An arginine just past a short glycine-rich turn marks the site on the target, a Fic family protein from Parasutterella. Nearby, a target helix presents a row of isoleucines bordered by charged residues. The binder is an 85-residue helical minibinder. All structures and outcomes here are computed predictions, not measurements.

Target sequence: MKKWCYEVNEKRNELLKSGDIYDKYLFTFESHLDLLTIHPWVDGNGRTSRLVMNQLQFELGLIPAKILKEDIAEYIDALIKAREGHDPSVFSSFMMALHIRNLQAEITEFKKSQEVSEDKTIFS

Starting binder: MSETAKRILARFEERMRYALDFDFESEEDFEEVLEAGARRSMKKAVKADVDDESIDKVLSKFLSRRQRKKLIREYRRLLRRFRRQ

Each trial edits the binder and is compared with the parent sequence, the best design up to that point.

Trial 1 makes Y18->M and K44->E. In binder helix 1, Y18 rests against target I76 and I80 and hydrogen-bonds to R83; in helix 2, K44 only grazes target D77. Predicted binding is improved, and both edits are kept. M18 gives up the hydrogen bond but adds target L79 to the two isoleucines, while E44 makes no lasting contact. A flexible nonpolar chain probably suits this patch, although the edits are not tested separately.

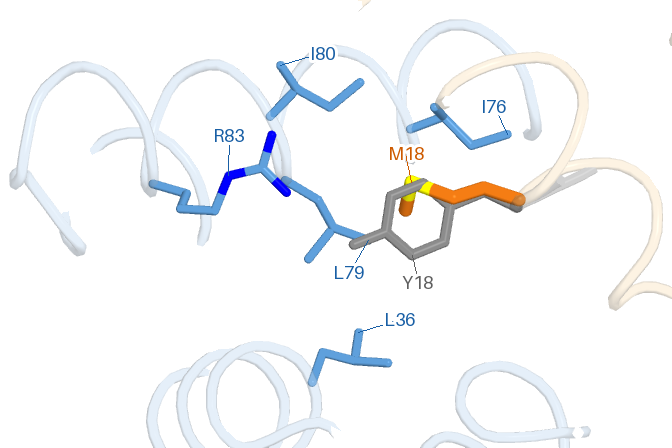
Y18->M beside target I76, L79, I80 and R83, with the old side chain gray, the new one orange and target residues blue. These views use one predicted model apiece and draw its polar contacts as dashes; the description keeps to bonds found in a majority of the models.

Trial 2 combines R11->L, R15->Y and M18->Q in helix 1. R11 touches target I80 and pairs with E84, R15 touches target I76 and pairs with D77, and M18 covers the nonpolar patch. The variant is predicted to bind more weakly and is dropped. L11 meets target I80 and E84, and Y15 meets A73 and I76, but both salt bridges vanish and Q18 retains only I76. Lost charge pairing and thinner nonpolar cover may both contribute.

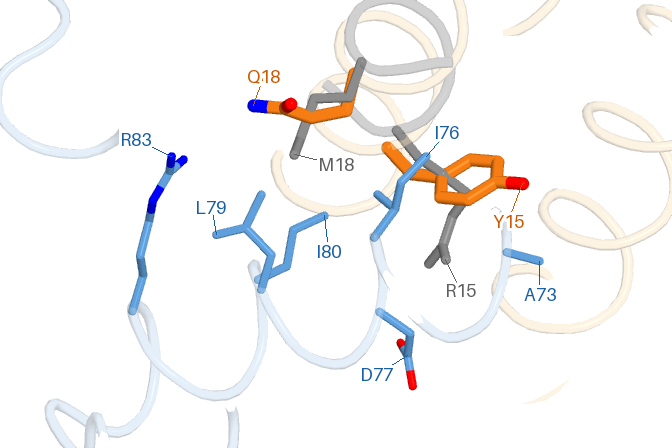
M18->Q and R15->Y near target A73, I76, D77, L79 and I80.

Trial 3 introduces F24->Y, V33->L and R40->F. F24, in the loop after helix 1, touches target I72; in helix 2, V33 touches target K69 and I72, and R40 pairs with target D77. Predicted binding is greatly reduced, so the parent sequence stands. Y24 has no stable partner, L33 keeps only I72, and F40 lies against D77 without balancing its charge. Binder E32 also loses its salt bridge to target K69, suggesting both electrostatic and packing costs.

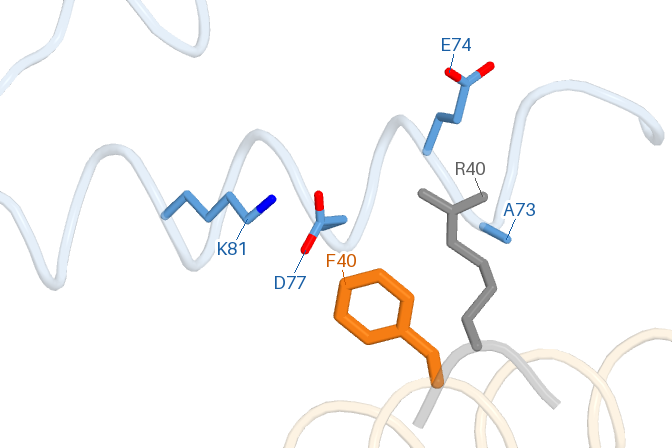
R40->F beside target A73, E74 and D77.

Trial 4 tests R15->Q and D29->L. R15 forms a salt bridge with target D77, and D29 in helix 2 forms one with target K69. The design is predicted to bind much more weakly and is discarded. Q15 touches target I76 and hydrogen-bonds to the A73 backbone. L29 still meets K69, but binder E32 and V33 lose it. Neutral contacts seem to be poor substitutes for these charge pairs.

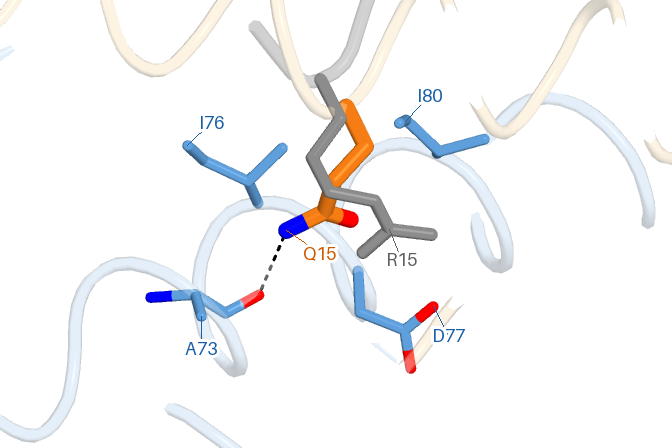
R15->Q near target A73, I76 and D77.

Trial 5 pairs R11->L with A36->E. R11 contacts target I80 and E84, while A36 in helix 2 has no regular partner. Predicted binding is improved, and both edits enter the parent sequence. L11 rests against E84 without a salt bridge, and E36 reaches target A73. The longer side chain at 36 may supply useful contact, though neither edit can be credited alone. R11->L now looks an unlikely sole cause of the decline in trial 2.

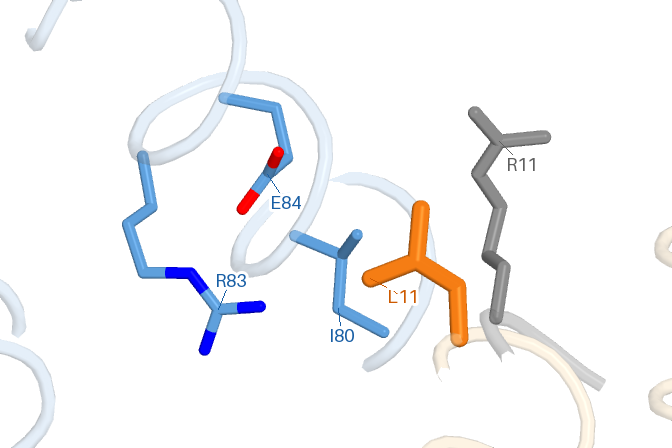
R11->L beside target I80, R83 and E84.

Trial 6 makes R15->M and D21->F. R15 lies across target I76 and I80 and pairs with D77. D21, at the end of helix 1, nestles against target W41, G44 and G46, hydrogen-bonding to both glycine backbones and, through its own backbone, to target R50. Predicted binding is sharply reduced, and the edits are dropped. The binder cannot be placed reliably, so its new contacts are unknown. A small carboxylate can accept hydrogen bonds from a glycine-rich turn, which a phenyl ring cannot; this and the lost charge at 15 are plausible causes.

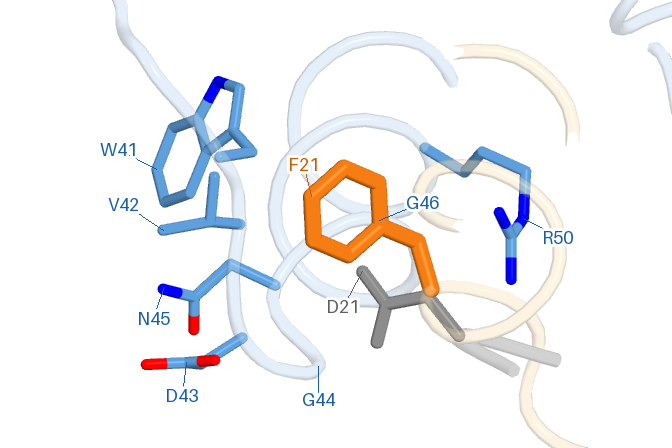
D21->F near target W41, G44, G46 and R50.

Trial 7 applies M18->Y and D21->Y. M18 now touches target W41 as well as I76, L79 and I80, and D21 occupies the glycine-rich turn. This variant is predicted to bind far more weakly and is set aside. No dependable arrangement of the complex emerges. Since the starting design accommodates Y18, suspicion falls mainly on the bulky ring at 21.

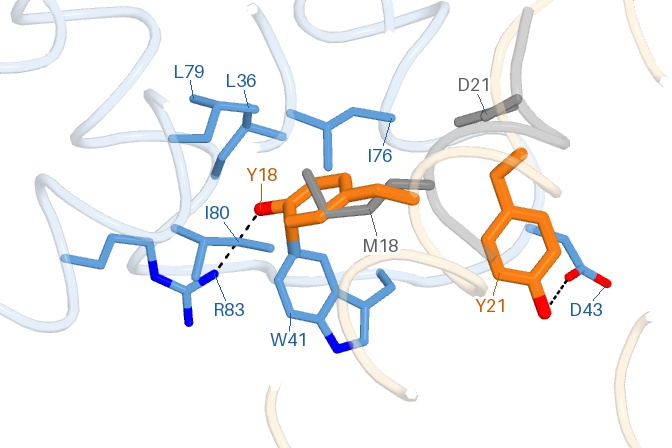
D21->Y and M18->Y near target W41, D43, I76, L79 and I80.

Trial 8 introduces E14->R and R15->Y, at helix 1 neighbors that pair with target R83 and D77, respectively. Predicted binding is greatly reduced, and neither edit is retained. The binder's position becomes uncertain, leaving no contacts to interpret. Both charge pairs are presumably lost, and R14 may repel target R83.

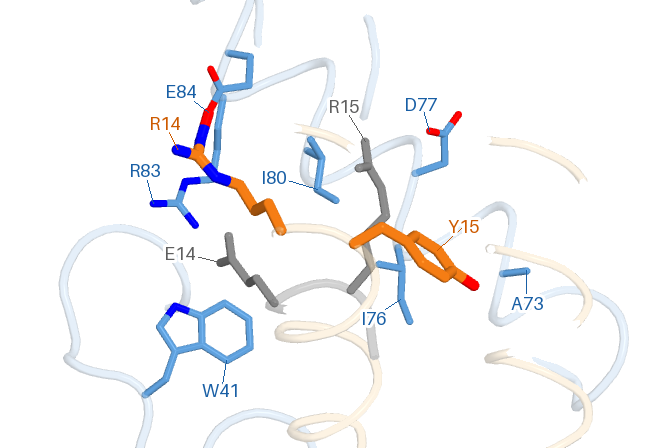
R15->Y and E14->R near target I76, D77, I80 and R83.

Trial 9 changes helix 2 with E36->W and R40->H. E36 touches target A73, while R40 touches target A73 and E74 and pairs with D77. The result is a large reduction in predicted binding, and the parent sequence stays. W36 finds no stable contact, and H40 makes only a hydrogen bond to D77. Histidine, shorter and mostly neutral, probably cannot replace arginine's reach and charge.

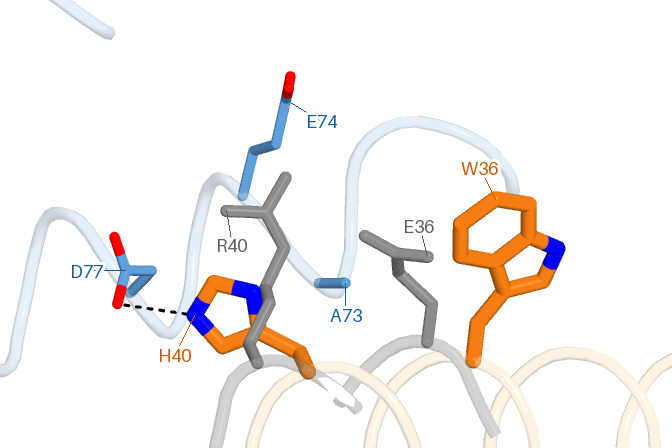
R40->H and E36->W beside target A73, E74 and D77.

Trial 10 combines M18->E and R40->I. M18 covers the patch around target L79, and R40 spans target A73, E74 and D77. The design is predicted to bind much more weakly and is not kept. E18 touches only target I76, and I40 meets A73 and D77 without a salt bridge. The chemistry appears mismatched at both places, with a charge facing nonpolar residues and a hydrocarbon facing an acid.

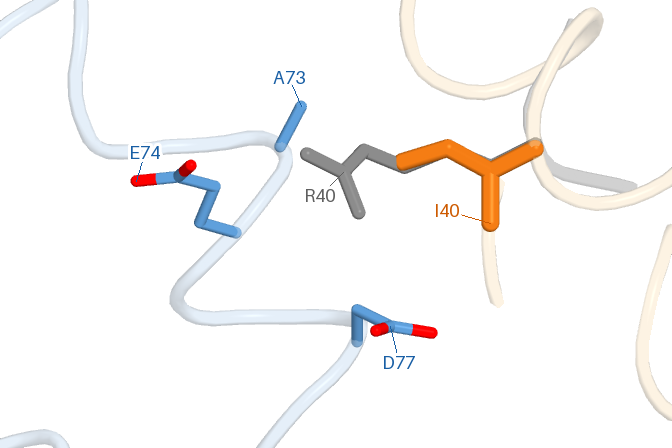
R40->I beside target A73, E74 and D77.

Trial 11 tests M18->E with L20->N. M18 sits on target W41, I76, L79 and I80, whereas L20, late in helix 1, only brushes target R47. Predicted binding is strongly reduced, and both edits are discarded. E18 keeps I76 and gains a salt bridge to target R83, and the N20 backbone hydrogen-bonds to R47. These polar gains apparently fail to repay the packing lost at 18 and, indirectly, at binder E36 and R40.

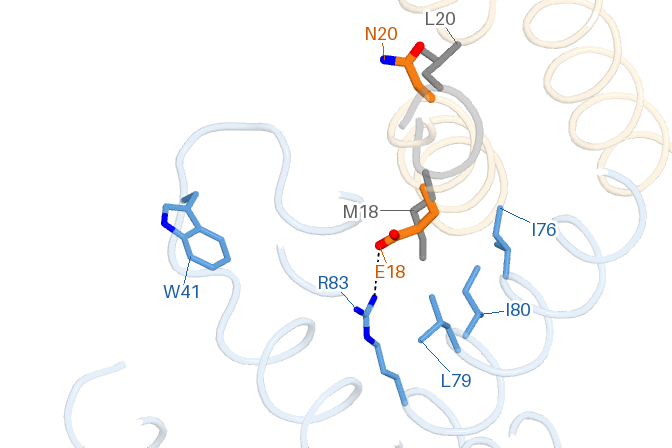
M18->E and L20->N near target W41, I76, L79, I80 and R83.

Trial 12 makes M18->L, F24->A and R40->K. M18 covers the same nonpolar patch, F24 touches target I72, and R40 pairs with target D77. The variant is predicted to bind far more weakly and is dropped. L18 reaches target W41 and I76 but not L79 or I80, A24 loses I72, and K40 pairs with target E74 instead of D77. Shape and length may matter even within a chemical class, although removing the ring at 24 could account for much of the loss.

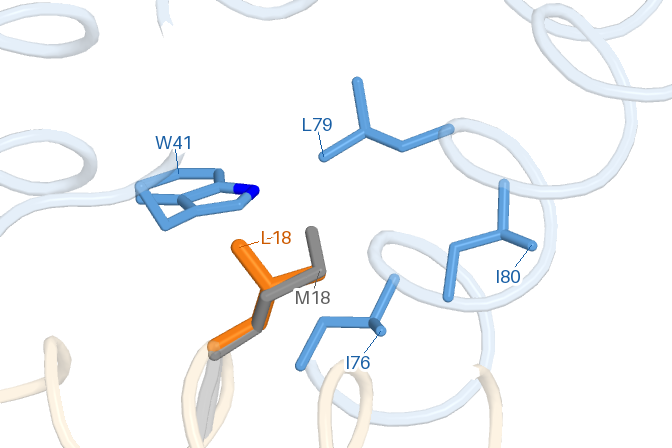
M18->L beside target W41, I76, L79 and I80.

Trial 13 introduces Q67->S and R81->K in binder helix 4, where neither residue has a persistent target contact. Predicted binding is essentially unchanged, and the parent sequence is retained. The new side chains also stay off the interface, which probably explains the tolerance.

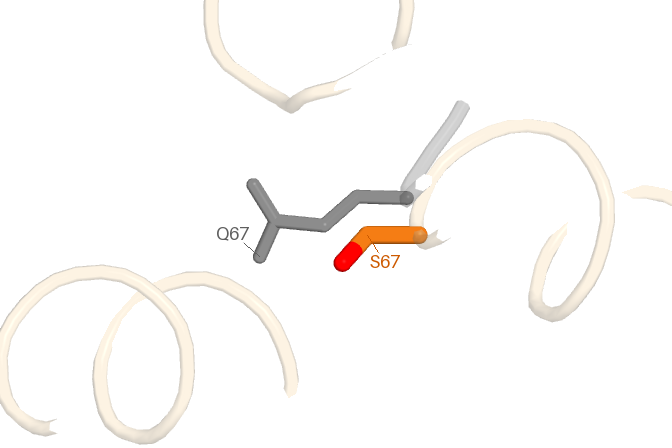
Q67->S, with no target residue near enough to be drawn.

Trial 14 pairs R15->Y with D21->V. R15 contacts target I76, I80 and D77, and D21 bonds to the backbone of target G44 and G46. Predicted binding is greatly reduced, so neither edit is carried forward. The complex has no trustworthy modelled geometry. Valine is close to aspartate in size, which suggests that position 21 needs polarity as well as compactness, but the edit at 15 clouds that inference.

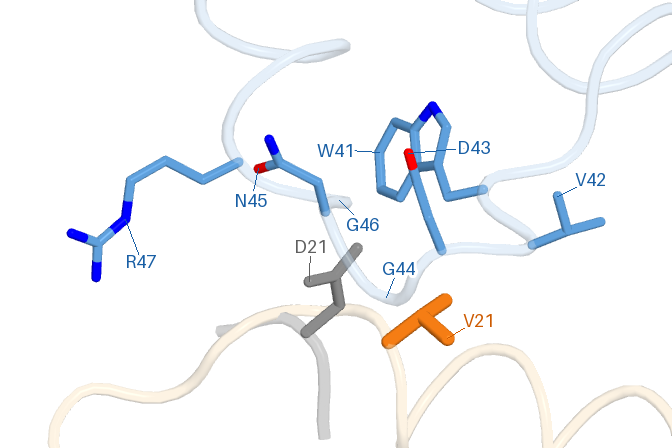
D21->V near target G44, N45, G46 and R47.

Trial 15 applies D21->Y and F24->Q. D21 sits in the target's glycine-rich turn, and F24 leans on target I72. The design is predicted to bind much more weakly and is set aside. Y21 touches only target V42, Q24 has no lasting partner, and binder D23 loses its salt bridge to target R47. Loss of the hydrogen bonds to the turn is a likely cause, perhaps compounded by less cover over I72.

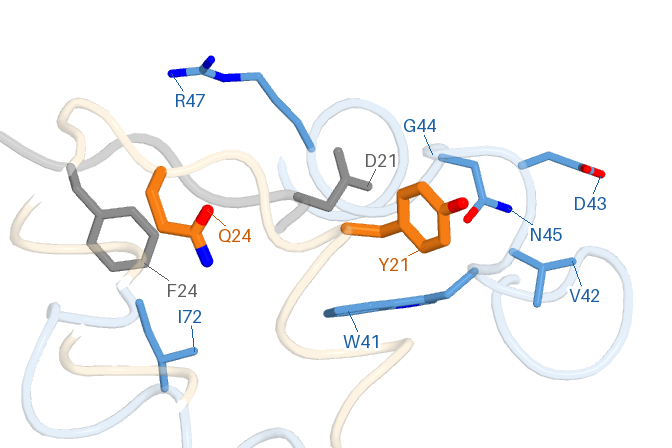
D21->Y and F24->Q near target V42, G44, R47 and I72.

Trial 16 combines L11->I, D23->S and E36->K. L11 touches target E84, D23 in the loop pairs with target R47, and E36 touches target A73. Predicted binding is about unchanged, and the edits are not adopted. I11 adds target I80, S23 scarcely reaches R47, and both K36 and binder R40 form salt bridges with target E74. These gains may offset the lost pair at 23, or none of these contacts may weigh heavily.

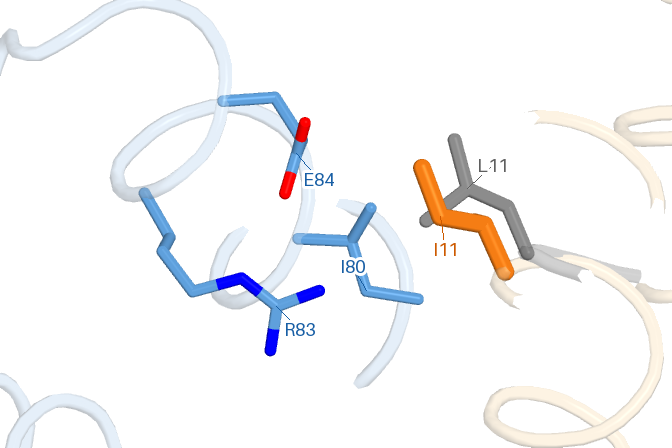
L11->I beside target I80, R83 and E84.

Trial 17 makes R15->K, F30->K and V50->G. R15 contacts target I76, I80 and D77, while F30 in helix 2 and V50 in a loop have no consistent target partner. The variant is predicted to bind more tightly and becomes the parent sequence. K15 preserves the packing and the salt bridge, and K30 and G50 remain off the interface. Binder L11 gains target I80, and the binder F22 backbone gains a hydrogen bond to target R47. A subtle repositioning may help, but the contacts do not reveal which edit is responsible.

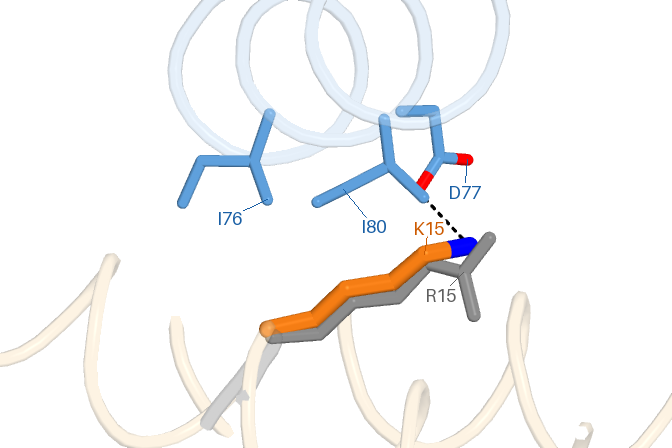
R15->K beside target I76, D77 and I80.

Trial 18 tests E14->D and F22->Y. E14 pairs with target R83, and F22 in the loop sits among target R50, I67, I72 and Y75, its backbone bonded to R47. Predicted binding is sharply reduced, and the parent sequence stands. D14 keeps the salt bridge. Y22 hydrogen-bonds to the I67 backbone but loses its packing against I67 and Y75 and the bond to R47, while binder D21 loses a bond to the R47 backbone and lies near the like-charged target D43. The added hydroxyl probably unseats the ring, though the shorter acid at 14 may contribute.

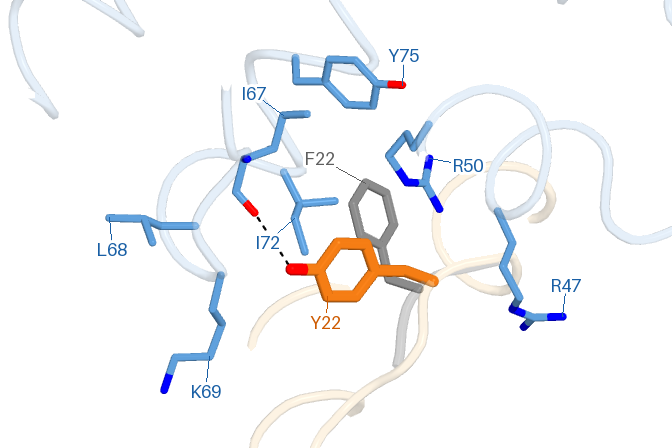
F22->Y among target R47, R50, I67, I72 and Y75.

Trial 19 introduces E14->F, D23->A and D29->W, replacing acids that pair with target R83, R47 and K69, respectively. The design is predicted to bind far more weakly and is discarded. Its placement on the target is too uncertain to assign contacts. Removing charge pairs across the interface at once probably takes away much of what orients the binder.

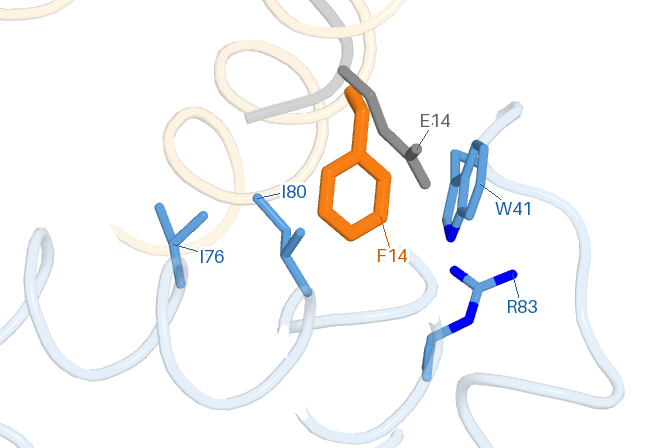
E14->F near target W41, I76, I80 and R83.

The best design overall comes from trial 17 and is predicted to bind far more tightly than the starting binder, with a confidently modelled interface. It carries R11->L, R15->K, Y18->M, F30->K, A36->E, K44->E and V50->G.

Final binder: MSETAKRILALFEEKMRMALDFDFESEEDKEEVLEEGARRSMKEAVKADGDDESIDKVLSKFLSRRQRKKLIREYRRLLRRFRRQ

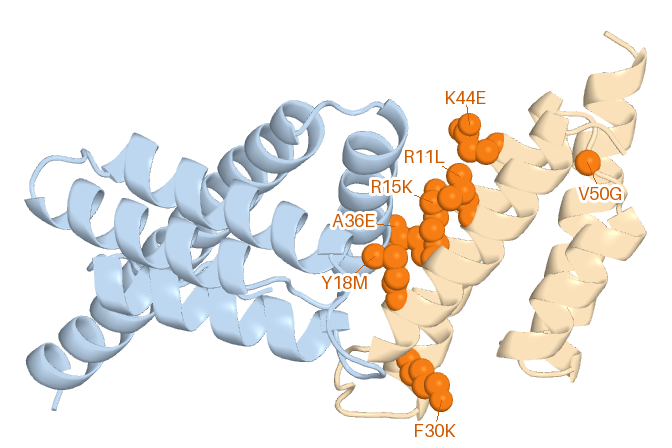
The whole final complex, with the target pale blue, the binder pale orange and side chains that differ from the start as orange spheres.

Because every trial changes several residues, preferences at single positions remain inferences. At the center of the interface, the predictions favor aspartate at binder position 21, bonded to the backbone of target N45, G46 and R47, and phenylalanine at 22, among target R50, I67, I72 and Y75. They favor methionine at 18 over target I76, L79 and I80, with binder F24 and V33 covering target I72.

Around this core they favor complementary charges: lysine or arginine at 15 and arginine at 40 for target D77, glutamate at 14 for target R83, and acids at 29 and 32 for target K69. Binder positions 11, 23 and 36 appear more permissive, as do 67 and 81. The predictions argue against aromatic or nonpolar residues at 21, tyrosine at 22, glutamine or glutamate at 18, replacing the phenylalanine at 24, and removing the positive charge at 15 or 40.